# Tuning an antibody against ribosomal protein uL30

The target is uL30, a protein of the large ribosomal subunit. The site spans strands with mixed charges, a helix rich in basic residues and the loop at the C-terminus.

Target sequence: MPKKLKIKLVKSPIGYSWDQKDTVKRLGLKKLNQVVIKDDLPQIRGMIRKVKHLVEVEEIEEGGSNA

Starting antibody Fv: VH: QVQLVQSGAEVKKPGASVKVSCKASGYTSTSRAVHWVRQAPGQGLEWMGRIFPSLDMIKYAPRLQDRVTMTRDTSTSTVYMELSSLRSEDTAVYYCARRLRGHRGGQYVWGQGTTVTVSS VL: DVVMTQSPLSLPVTLGQPASISCKSSQSDLDDLGDTSFNWFQQRPGQSPRRLIYKVSILASGVPDRFSGSGSGTDFTLKISRVEAEDVGVYYCMQVSFPSSTFGQGTRLEIK

Structure prediction before any mutation:
Amino acid sequence: MPKKLKIKLVKSPIGYSWDQKDTVKRLGLKKLNQVVIKDDLPQIRGMIRKVKHLVEVEEIEEGGSNA
Amino acid sequence: QVQLVQSGAEVKKPGASVKVSCKASGYTSTSRAVHWVRQAPGQGLEWMGRIFPSLDMIKYAPRLQDRVTMTRDTSTSTVYMELSSLRSEDTAVYYCARRLRGHRGGQYVWGQGTTVTVSS
Amino acid sequence: DVVMTQSPLSLPVTLGQPASISCKSSQSDLDDLGDTSFNWFQQRPGQSPRRLIYKVSILASGVPDRFSGSGSGTDFTLKISRVEAEDVGVYYCMQVSFPSSTFGQGTRLEIK
């Protein structure tokens, strides 16, 4: 399975550029403190870099799923 | 195989700063986070923070956030941890660590450790 | 701040006997997906730490199956079914409380 990233919106995008607001939305982040899981792909890392002042990132442990 | 090679031992006076380096060898640059963990003599492990070098995104342990700075030099595959306003309780072995590639593992590779001694 | 409390802090064990180490965290850390990132590390004398268990109960690569982890909420346990001489060392629990991490104070396992 591809490597995954856990991404959390930790600061409101209000007051930032439209491009940054759109990037937050495209990451699937709608609410403050919301967490999403994304594949660790170059385009996802590019989006994170664009909004690195608004998000926190963590590596996900793979293997041994709770399901 | 990835190795993490750290800078050598340091002896510092109270109030000084120390900067420890951690260089990845055995492959080109990676997207993995690098963690810093320290251990005072006879004491347990303390997580200091971590950096994602390719993203330049950093999280510090709350107890240390006012005194620790983590940076990176992607051209040399090196990360740095700098601790300022040193006190005697900062005497410790400082480790860098990162996860191994691939899903099998769940293991980390650890640097050899850097002893920092803070004394008058 | 999350506080991780281990017990016992010193654990003398006879070779071949079971051992059990408890860890309690001051707050549960379930993410939006119901997952918890709870780990156990081992540090043998004179060595760097190594991870034994992640995600509460999953053995890391190369770790013998005599080690097992369990727990939920704020209470977690590491068990060794039959202690061997190579198991001497200090054992640490660690919880990721995104985006920070916290270690327990450690449990020193010794052979009687």

All structures and binding outcomes here are computed, and none comes from an experiment. H: and L: mark the antibody's heavy and light chains, each numbered sequentially, and unprefixed residues belong to the target. Each mutant is built on the running best and compared with it.

## 1. L:Asp32Ser

Q: In CDR-L1, L:Asp32 rests against Val35 and hydrogen-bonds to its backbone. What does serine do here?

A: Predicted binding is about the same, so the starting design stays. Serine keeps the hydrogen bond, suggesting that the charge is dispensable.

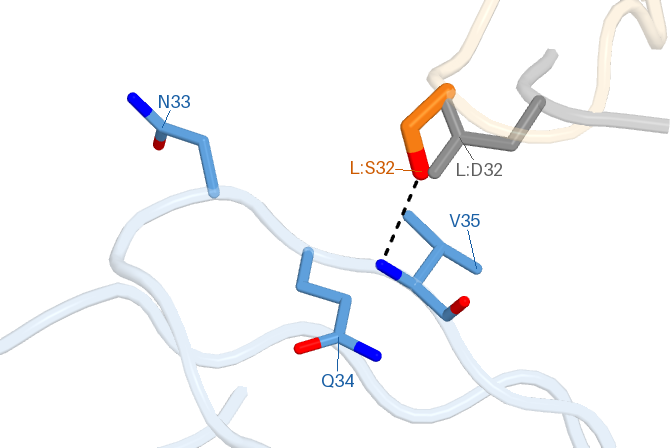
L:Asp32Ser beside Asn33, Gln34 and Val35, with the old side chain gray, the new one orange and target residues blue. These views use one predicted model apiece and draw its polar contacts as dashes; the description keeps to bonds found in a majority of the models.

## 2. H:Arg32His and H:Gly105Pro

Q: H:Arg32 in CDR-H1 forms a salt bridge with Glu59 near the like-charged Lys3, while H:Gly105 in CDR-H3 has no stable contact. How do histidine and proline compare?

A: The mutant ranks about level and is set aside. Histidine hydrogen-bonds to Glu59, and proline meets Ala67. Relief of repulsion may offset the lost salt bridge.

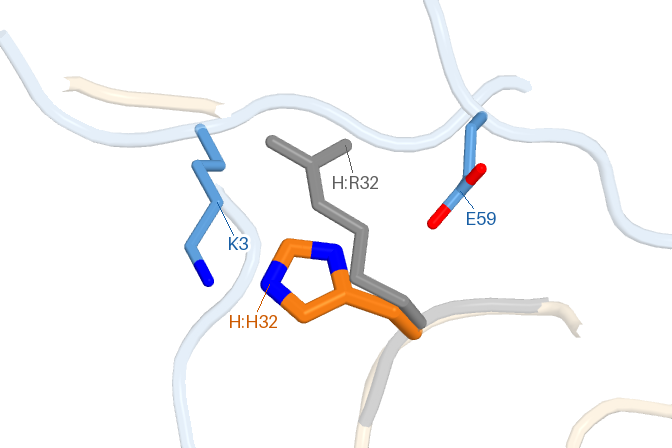
H:Arg32His with Lys3 and Glu59.

## 3. H:Ile58Glu, L:Asp31Glu and L:Ser101Ala

Q: Of these residues only L:Asp31 engages the target, through a salt bridge with Lys6. What happens when all three change?

A: Predicted affinity hardly moves, and none is kept. L:Glu31 still pairs with Lys6, so either acid seems to serve. The other new residues stay out of contact.

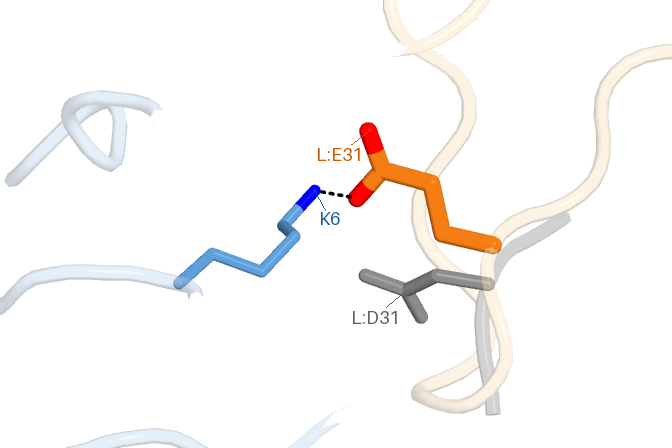
L:Asp31Glu with Lys6.

## 4. H:Arg32Ser, H:Leu55Asn and L:Tyr54Asp

Q: H:Arg32 pairs with Glu59, H:Leu55 in CDR-H2 covers the helix at Arg45, Ile48 and Arg49, and framework residue L:Tyr54 contacts Glu61 and the Glu62 backbone. What do small polar replacements bring?

A: Predicted binding is far weaker, and the mutant is dropped. It cannot be placed reliably on the target. Lost nonpolar contact and an acid beside Glu61 are both plausible causes.

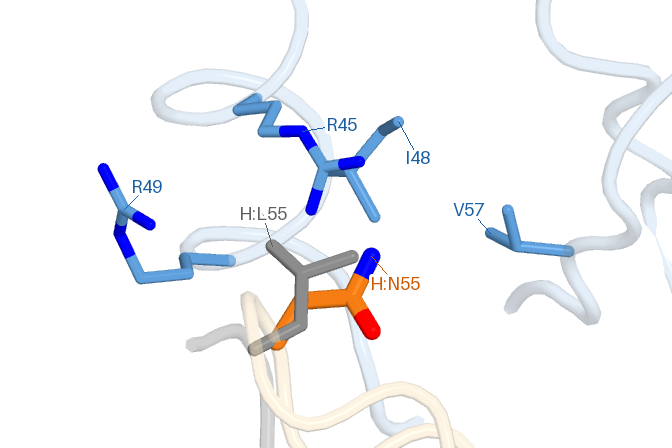
H:Leu55Asn laid onto the earlier pose, with Arg45, Ile48, Arg49 and Val57.

## 5. L:Leu33Ile

Q: L:Leu33 in CDR-L1 leans on Ile37. Does moving its branch point matter?

A: The ranking is essentially unchanged, and leucine stays. Isoleucine reaches Val35 as well as Ile37, and this nonpolar patch apparently accepts either shape.

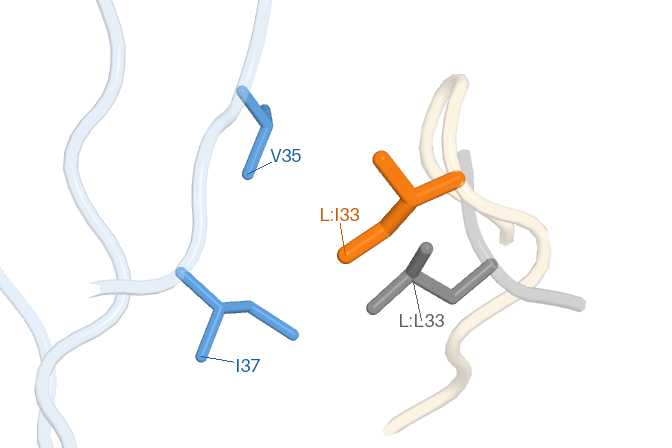
L:Leu33Ile with Val35 and Ile37.

## 6. H:Arg101Gly, H:His103Asn and L:Ile58Asn

Q: H:Arg101 and H:His103 in CDR-H3 make no lasting contact, while L:Ile58 in CDR-L2 lies against Gly64. What follows from replacing them together?

A: The mutant is predicted to bind better and becomes the running best. L:Asn58 keeps the Gly64 contact and hydrogen-bonds to the Ser65 backbone, H:Gly101 grazes Glu62, and H:Asn103 stays clear. An amide may suit the exposed loop backbone, but no single mutation can be credited.

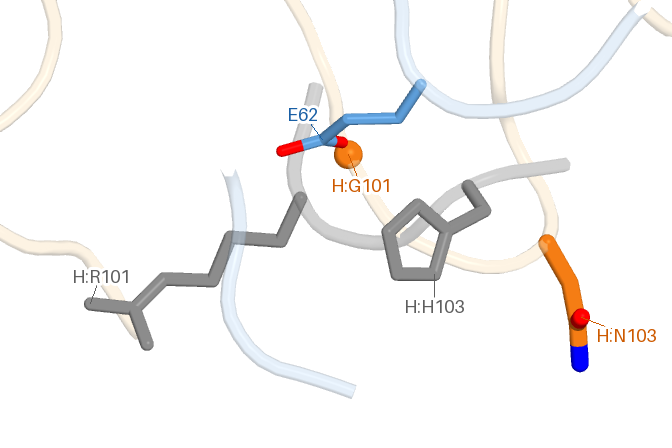
H:His103Asn and H:Arg101Gly with Glu62, the old binder laid onto the new pose.

## 7. H:Phe52Asn and H:Arg99Leu

Q: H:Phe52 in CDR-H2 lies across Val57, Glu58 and Glu59. H:Arg99 in CDR-H3 pairs with Glu61 and hydrogen-bonds to the backbone of Glu59 and Ile60. How do asparagine and leucine fare?

A: Predicted affinity is lower, so both are discarded. H:Asn52 hydrogen-bonds to Glu59, and H:Leu99 touches Glu61. These probably fail to replace the ring's packing, the arginine's polar bonds, or both.

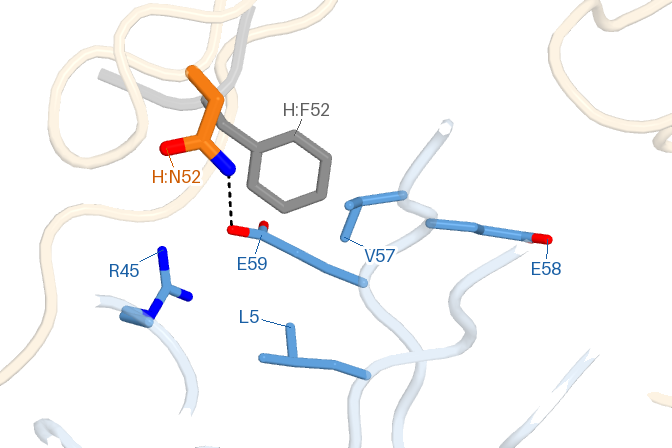
H:Phe52Asn with Leu5, Arg45, Val57, Glu58 and Glu59.

## 8. H:Arg32Glu

Q: H:Arg32 now touches Lys3 and forms salt bridges with Glu59 and Glu62. What does reversing its charge do?

A: Predicted binding is similar, and arginine stays. Glutamate pairs with Arg45 but sits near Glu59. With both charges nearby, either sign seems to find a partner.

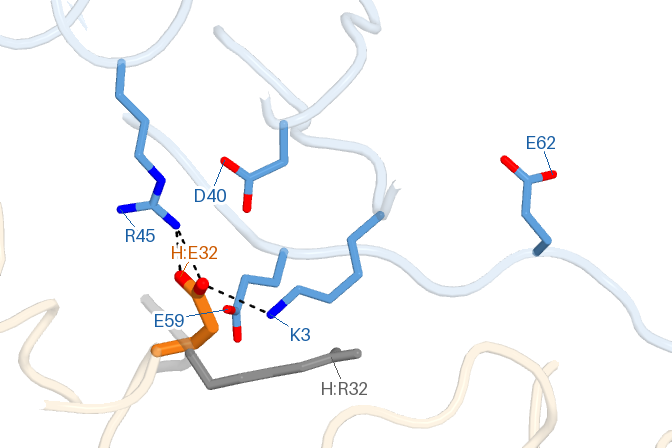
H:Arg32Glu with Lys3, Asp40, Arg45, Glu59 and Glu62.

## 9. H:Ser54Thr

Q: H:Ser54 in CDR-H2 hydrogen-bonds to Arg45 and, through its backbone, to Arg49. What does an extra methyl group change?

A: The mutant ranks about the same and is not kept. Threonine retains only the Arg45 bond, and H:Leu55 also leaves Arg49, hinting that Arg49 contributes little.

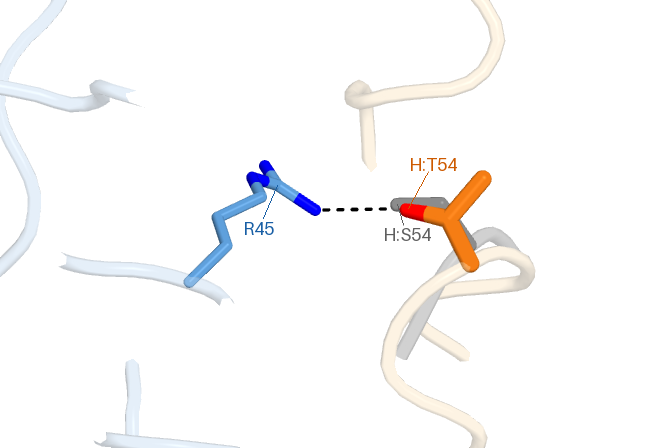
H:Ser54Thr with Arg45.

## 10. H:Gly105Pro

Q: H:Gly105 still has no regular partner on the target. What does proline do on its own?

A: Predicted binding is stronger, making this the running best. Proline only brushes Glu62, so contacts do not explain the gain. It may stiffen CDR-H3, a benefit perhaps masked in mutant 2 by H:Arg32His or the earlier loop sequence.

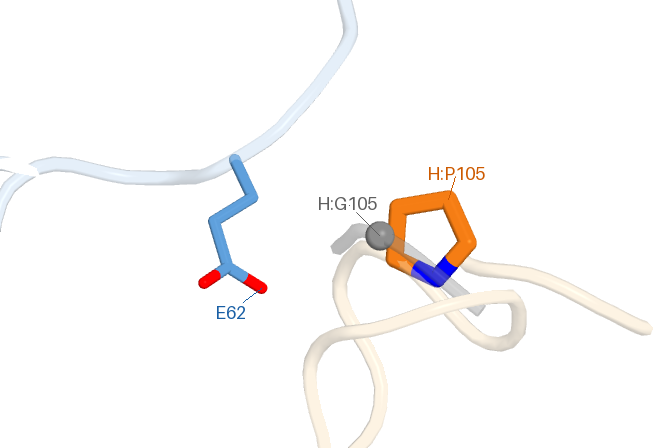
H:Gly105Pro with Glu62.

## 11. H:Met57Tyr and L:Tyr54Lys

Q: H:Met57 in CDR-H2 nestles among Ile48, Lys52, Val55 and Val57, while L:Tyr54 lines Glu61, Gly63 and Gly64. What if they become tyrosine and lysine?

A: The mutant ranks far lower and is dropped. H:Tyr57 hydrogen-bonds to Glu56 and the Val55 backbone, but both it and H:Leu55 lose Ile48. L:Lys54 keeps Glu61 and bonds to the Glu62 backbone, leaving the glycines. Lost packing at either site may outweigh the new bonds.

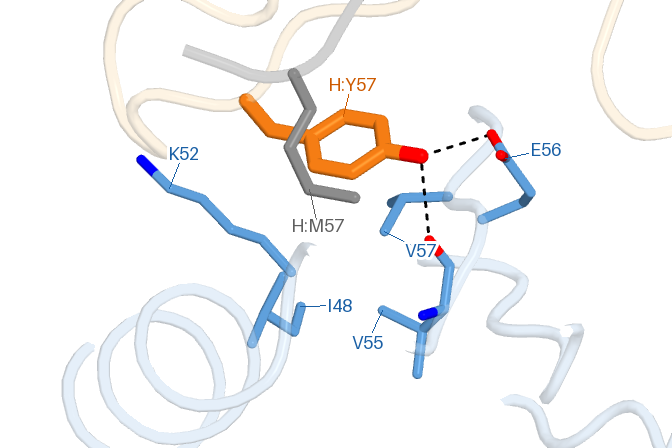
H:Met57Tyr with Ile48, Lys52, Val55, Glu56 and Val57.

## 12. L:Asn58Tyr and L:Phe98Tyr

Q: L:Asn58 contacts Gly64 and Ser65, and L:Phe98 in CDR-L3 spans Lys6, Lys8 and Glu56 through Glu58. How does tyrosine do at both positions?

A: Predicted affinity is about equal, and neither is adopted. L:Tyr58 skims the C-terminal loop, and L:Tyr98 just reaches Glu56. The contacts leave unclear why so much lost packing costs so little.

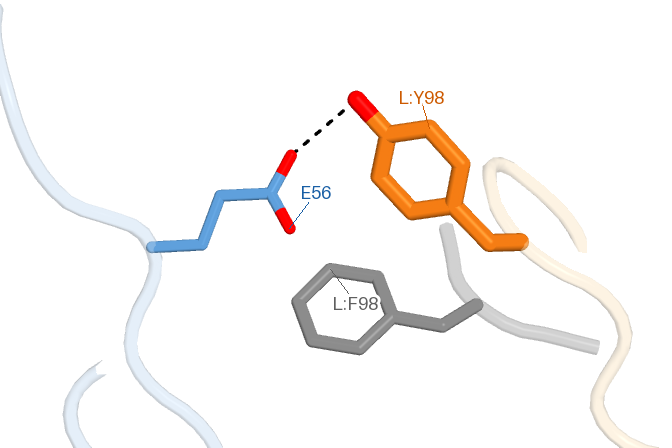
L:Phe98Tyr with Glu56, the old binder laid onto the new pose.

## 13. L:Asp32Ser

Q: L:Asp32 now only grazes Val35. What does serine do in this background?

A: Again the ranking holds steady, and aspartate stays. Serine hydrogen-bonds to the Val35 backbone, a gain possibly offset by H:Asp56 losing its salt bridge with Lys52.

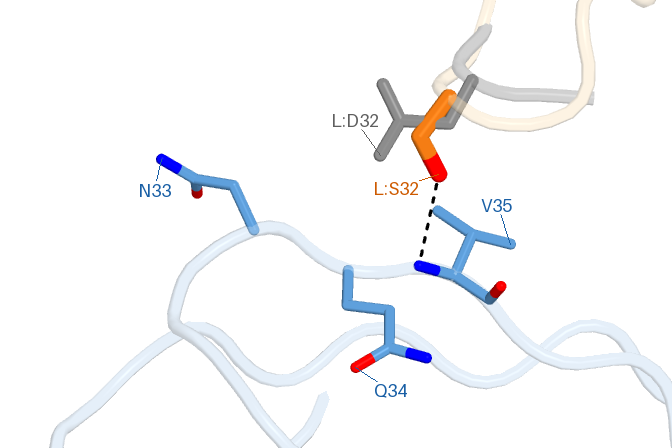
L:Asp32Ser with Asn33, Gln34 and Val35.

## 14. H:Phe52Lys

Q: H:Phe52 covers Val57 and the acidic Glu58 and Glu59. How does a positive charge fare there?

A: The mutant is predicted to bind far worse and is discarded. No dependable bound structure emerges. Despite the nearby acids, the position probably needs a nonpolar side chain against the strand, where burying a charge would be costly.

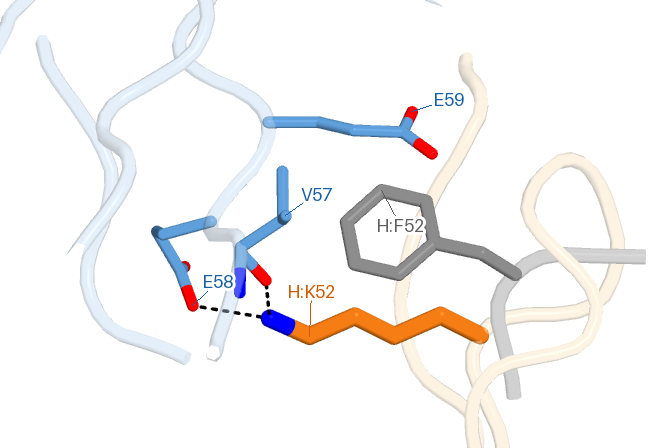
H:Phe52Lys with Val57, Glu58 and Glu59.

## 15. L:Leu33Ile

Q: L:Leu33 still sits against Ile37. How does isoleucine compare on the current running best?

A: There is no clear change in predicted binding, so leucine remains. Isoleucine again adds Val35, a contact that appears to be worth little.

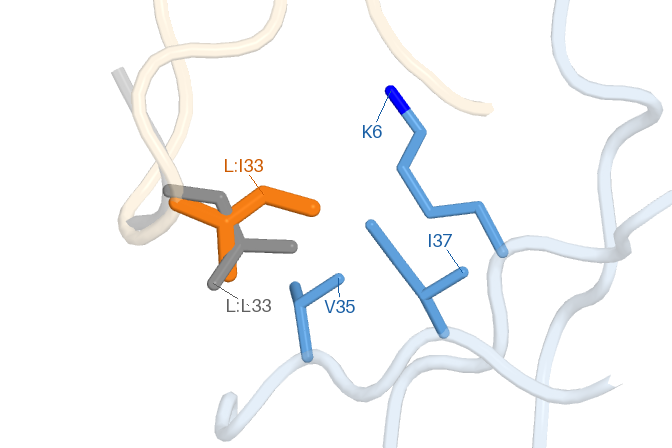
L:Leu33Ile with Lys6, Val35 and Ile37.

## 16. H:Phe52Ile and L:Asp32Ser

Q: H:Phe52 lies along Val57 through Glu59, and L:Asp32 lightly touches Val35. What do isoleucine and serine do together?

A: Predicted affinity is higher, and both join the running best. H:Ile52 makes glancing contact with Arg45, Val57 and Glu59, as L:Ser32 does with Val35. Serine alone is neutral in mutant 13, which points to isoleucine or the combination. A compact nonpolar group may fit more easily, though its sparse contacts do not explain the gain.

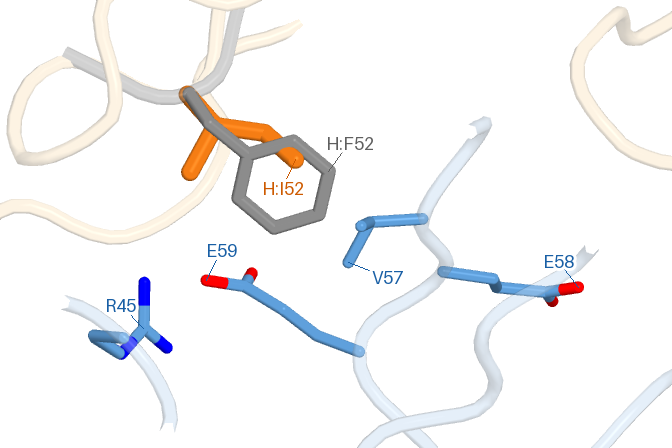
H:Phe52Ile with Arg45, Val57, Glu58 and Glu59.

## 17. H:Asp56Ala, L:Asp31Trp and L:Ser32Gly

Q: H:Asp56 in CDR-H2 forms a salt bridge with Lys52, L:Asp31 forms one with Lys6, and L:Ser32 brushes Val35. What happens with alanine, tryptophan and glycine?

A: Predicted binding is weaker, and the running best stands. Tryptophan spreads over Lys6 through Lys8, Val35 and Glu56 through Glu58, while L:Phe98 loses Lys8 and Val57. Alanine scarcely reaches Lys52, and glycine has no stable contact. The added packing may not repay the lost salt bridges.

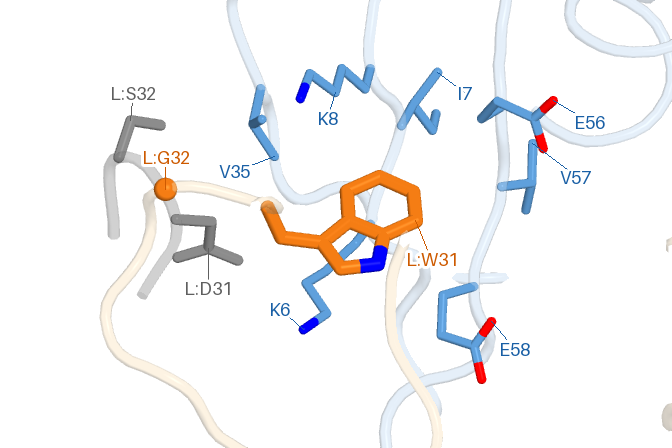
L:Asp31Trp and L:Ser32Gly with Lys6 through Lys8, Val35 and Glu56 through Glu58.

## The overall best

Mutant 16 ranks far higher than the start, with a moderately confident predicted interface. It carries H:Phe52Ile, H:Arg101Gly, H:His103Asn, H:Gly105Pro, L:Asp32Ser and L:Ile58Asn.

Final sequence: VH: QVQLVQSGAEVKKPGASVKVSCKASGYTSTSRAVHWVRQAPGQGLEWMGRIIPSLDMIKYAPRLQDRVTMTRDTSTSTVYMELSSLRSEDTAVYYCARRLGGNRPGQYVWGQGTTVTVSS VL: DVVMTQSPLSLPVTLGQPASISCKSSQSDLDSLGDTSFNWFQQRPGQSPRRLIYKVSNLASGVPDRFSGSGSGTDFTLKISRVEAEDVGVYYCMQVSFPSSTFGQGTRLEIK

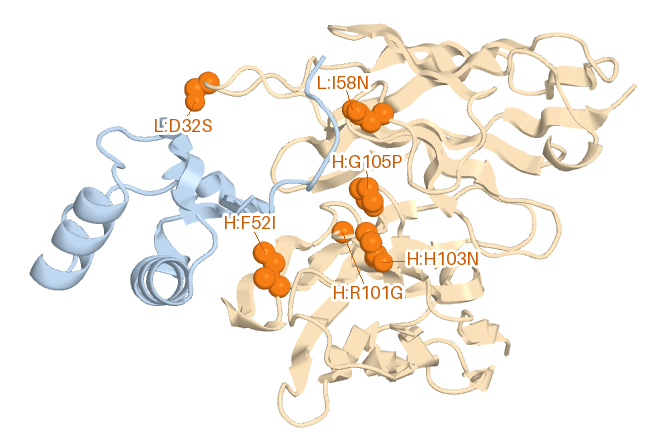
The final complex, with the target pale blue, the binder pale orange and side chains that differ from the start as orange spheres.

## What uL30 wants from a binder

The predictions favor a nonpolar CDR-H2 surface against the helix and neighboring strand, made of H:Ile52, H:Leu55 and H:Met57. Around it they favor complementary charges: H:Asp56 for Lys52, L:Asp31 and L:Asp35 for Lys6, and H:Arg99 and L:Arg51 for Glu61. In the best model, aromatic L:Tyr54 and polar L:Asn58 hold the C-terminal loop, and H:Pro105 helps while making little contact.

H:Arg32, H:Ser54, L:Ser32, L:Leu33 and L:Phe98 each have an alternative that ranks similarly, at least in the backgrounds tried.

The clearest thing to avoid is lysine in place of H:Ile52. The predictions also disfavor mutants that replace H:Leu55, H:Met57 or L:Tyr54, or remove the charges of H:Arg99, H:Asp56 or L:Asp31, although that evidence comes only from combined mutations.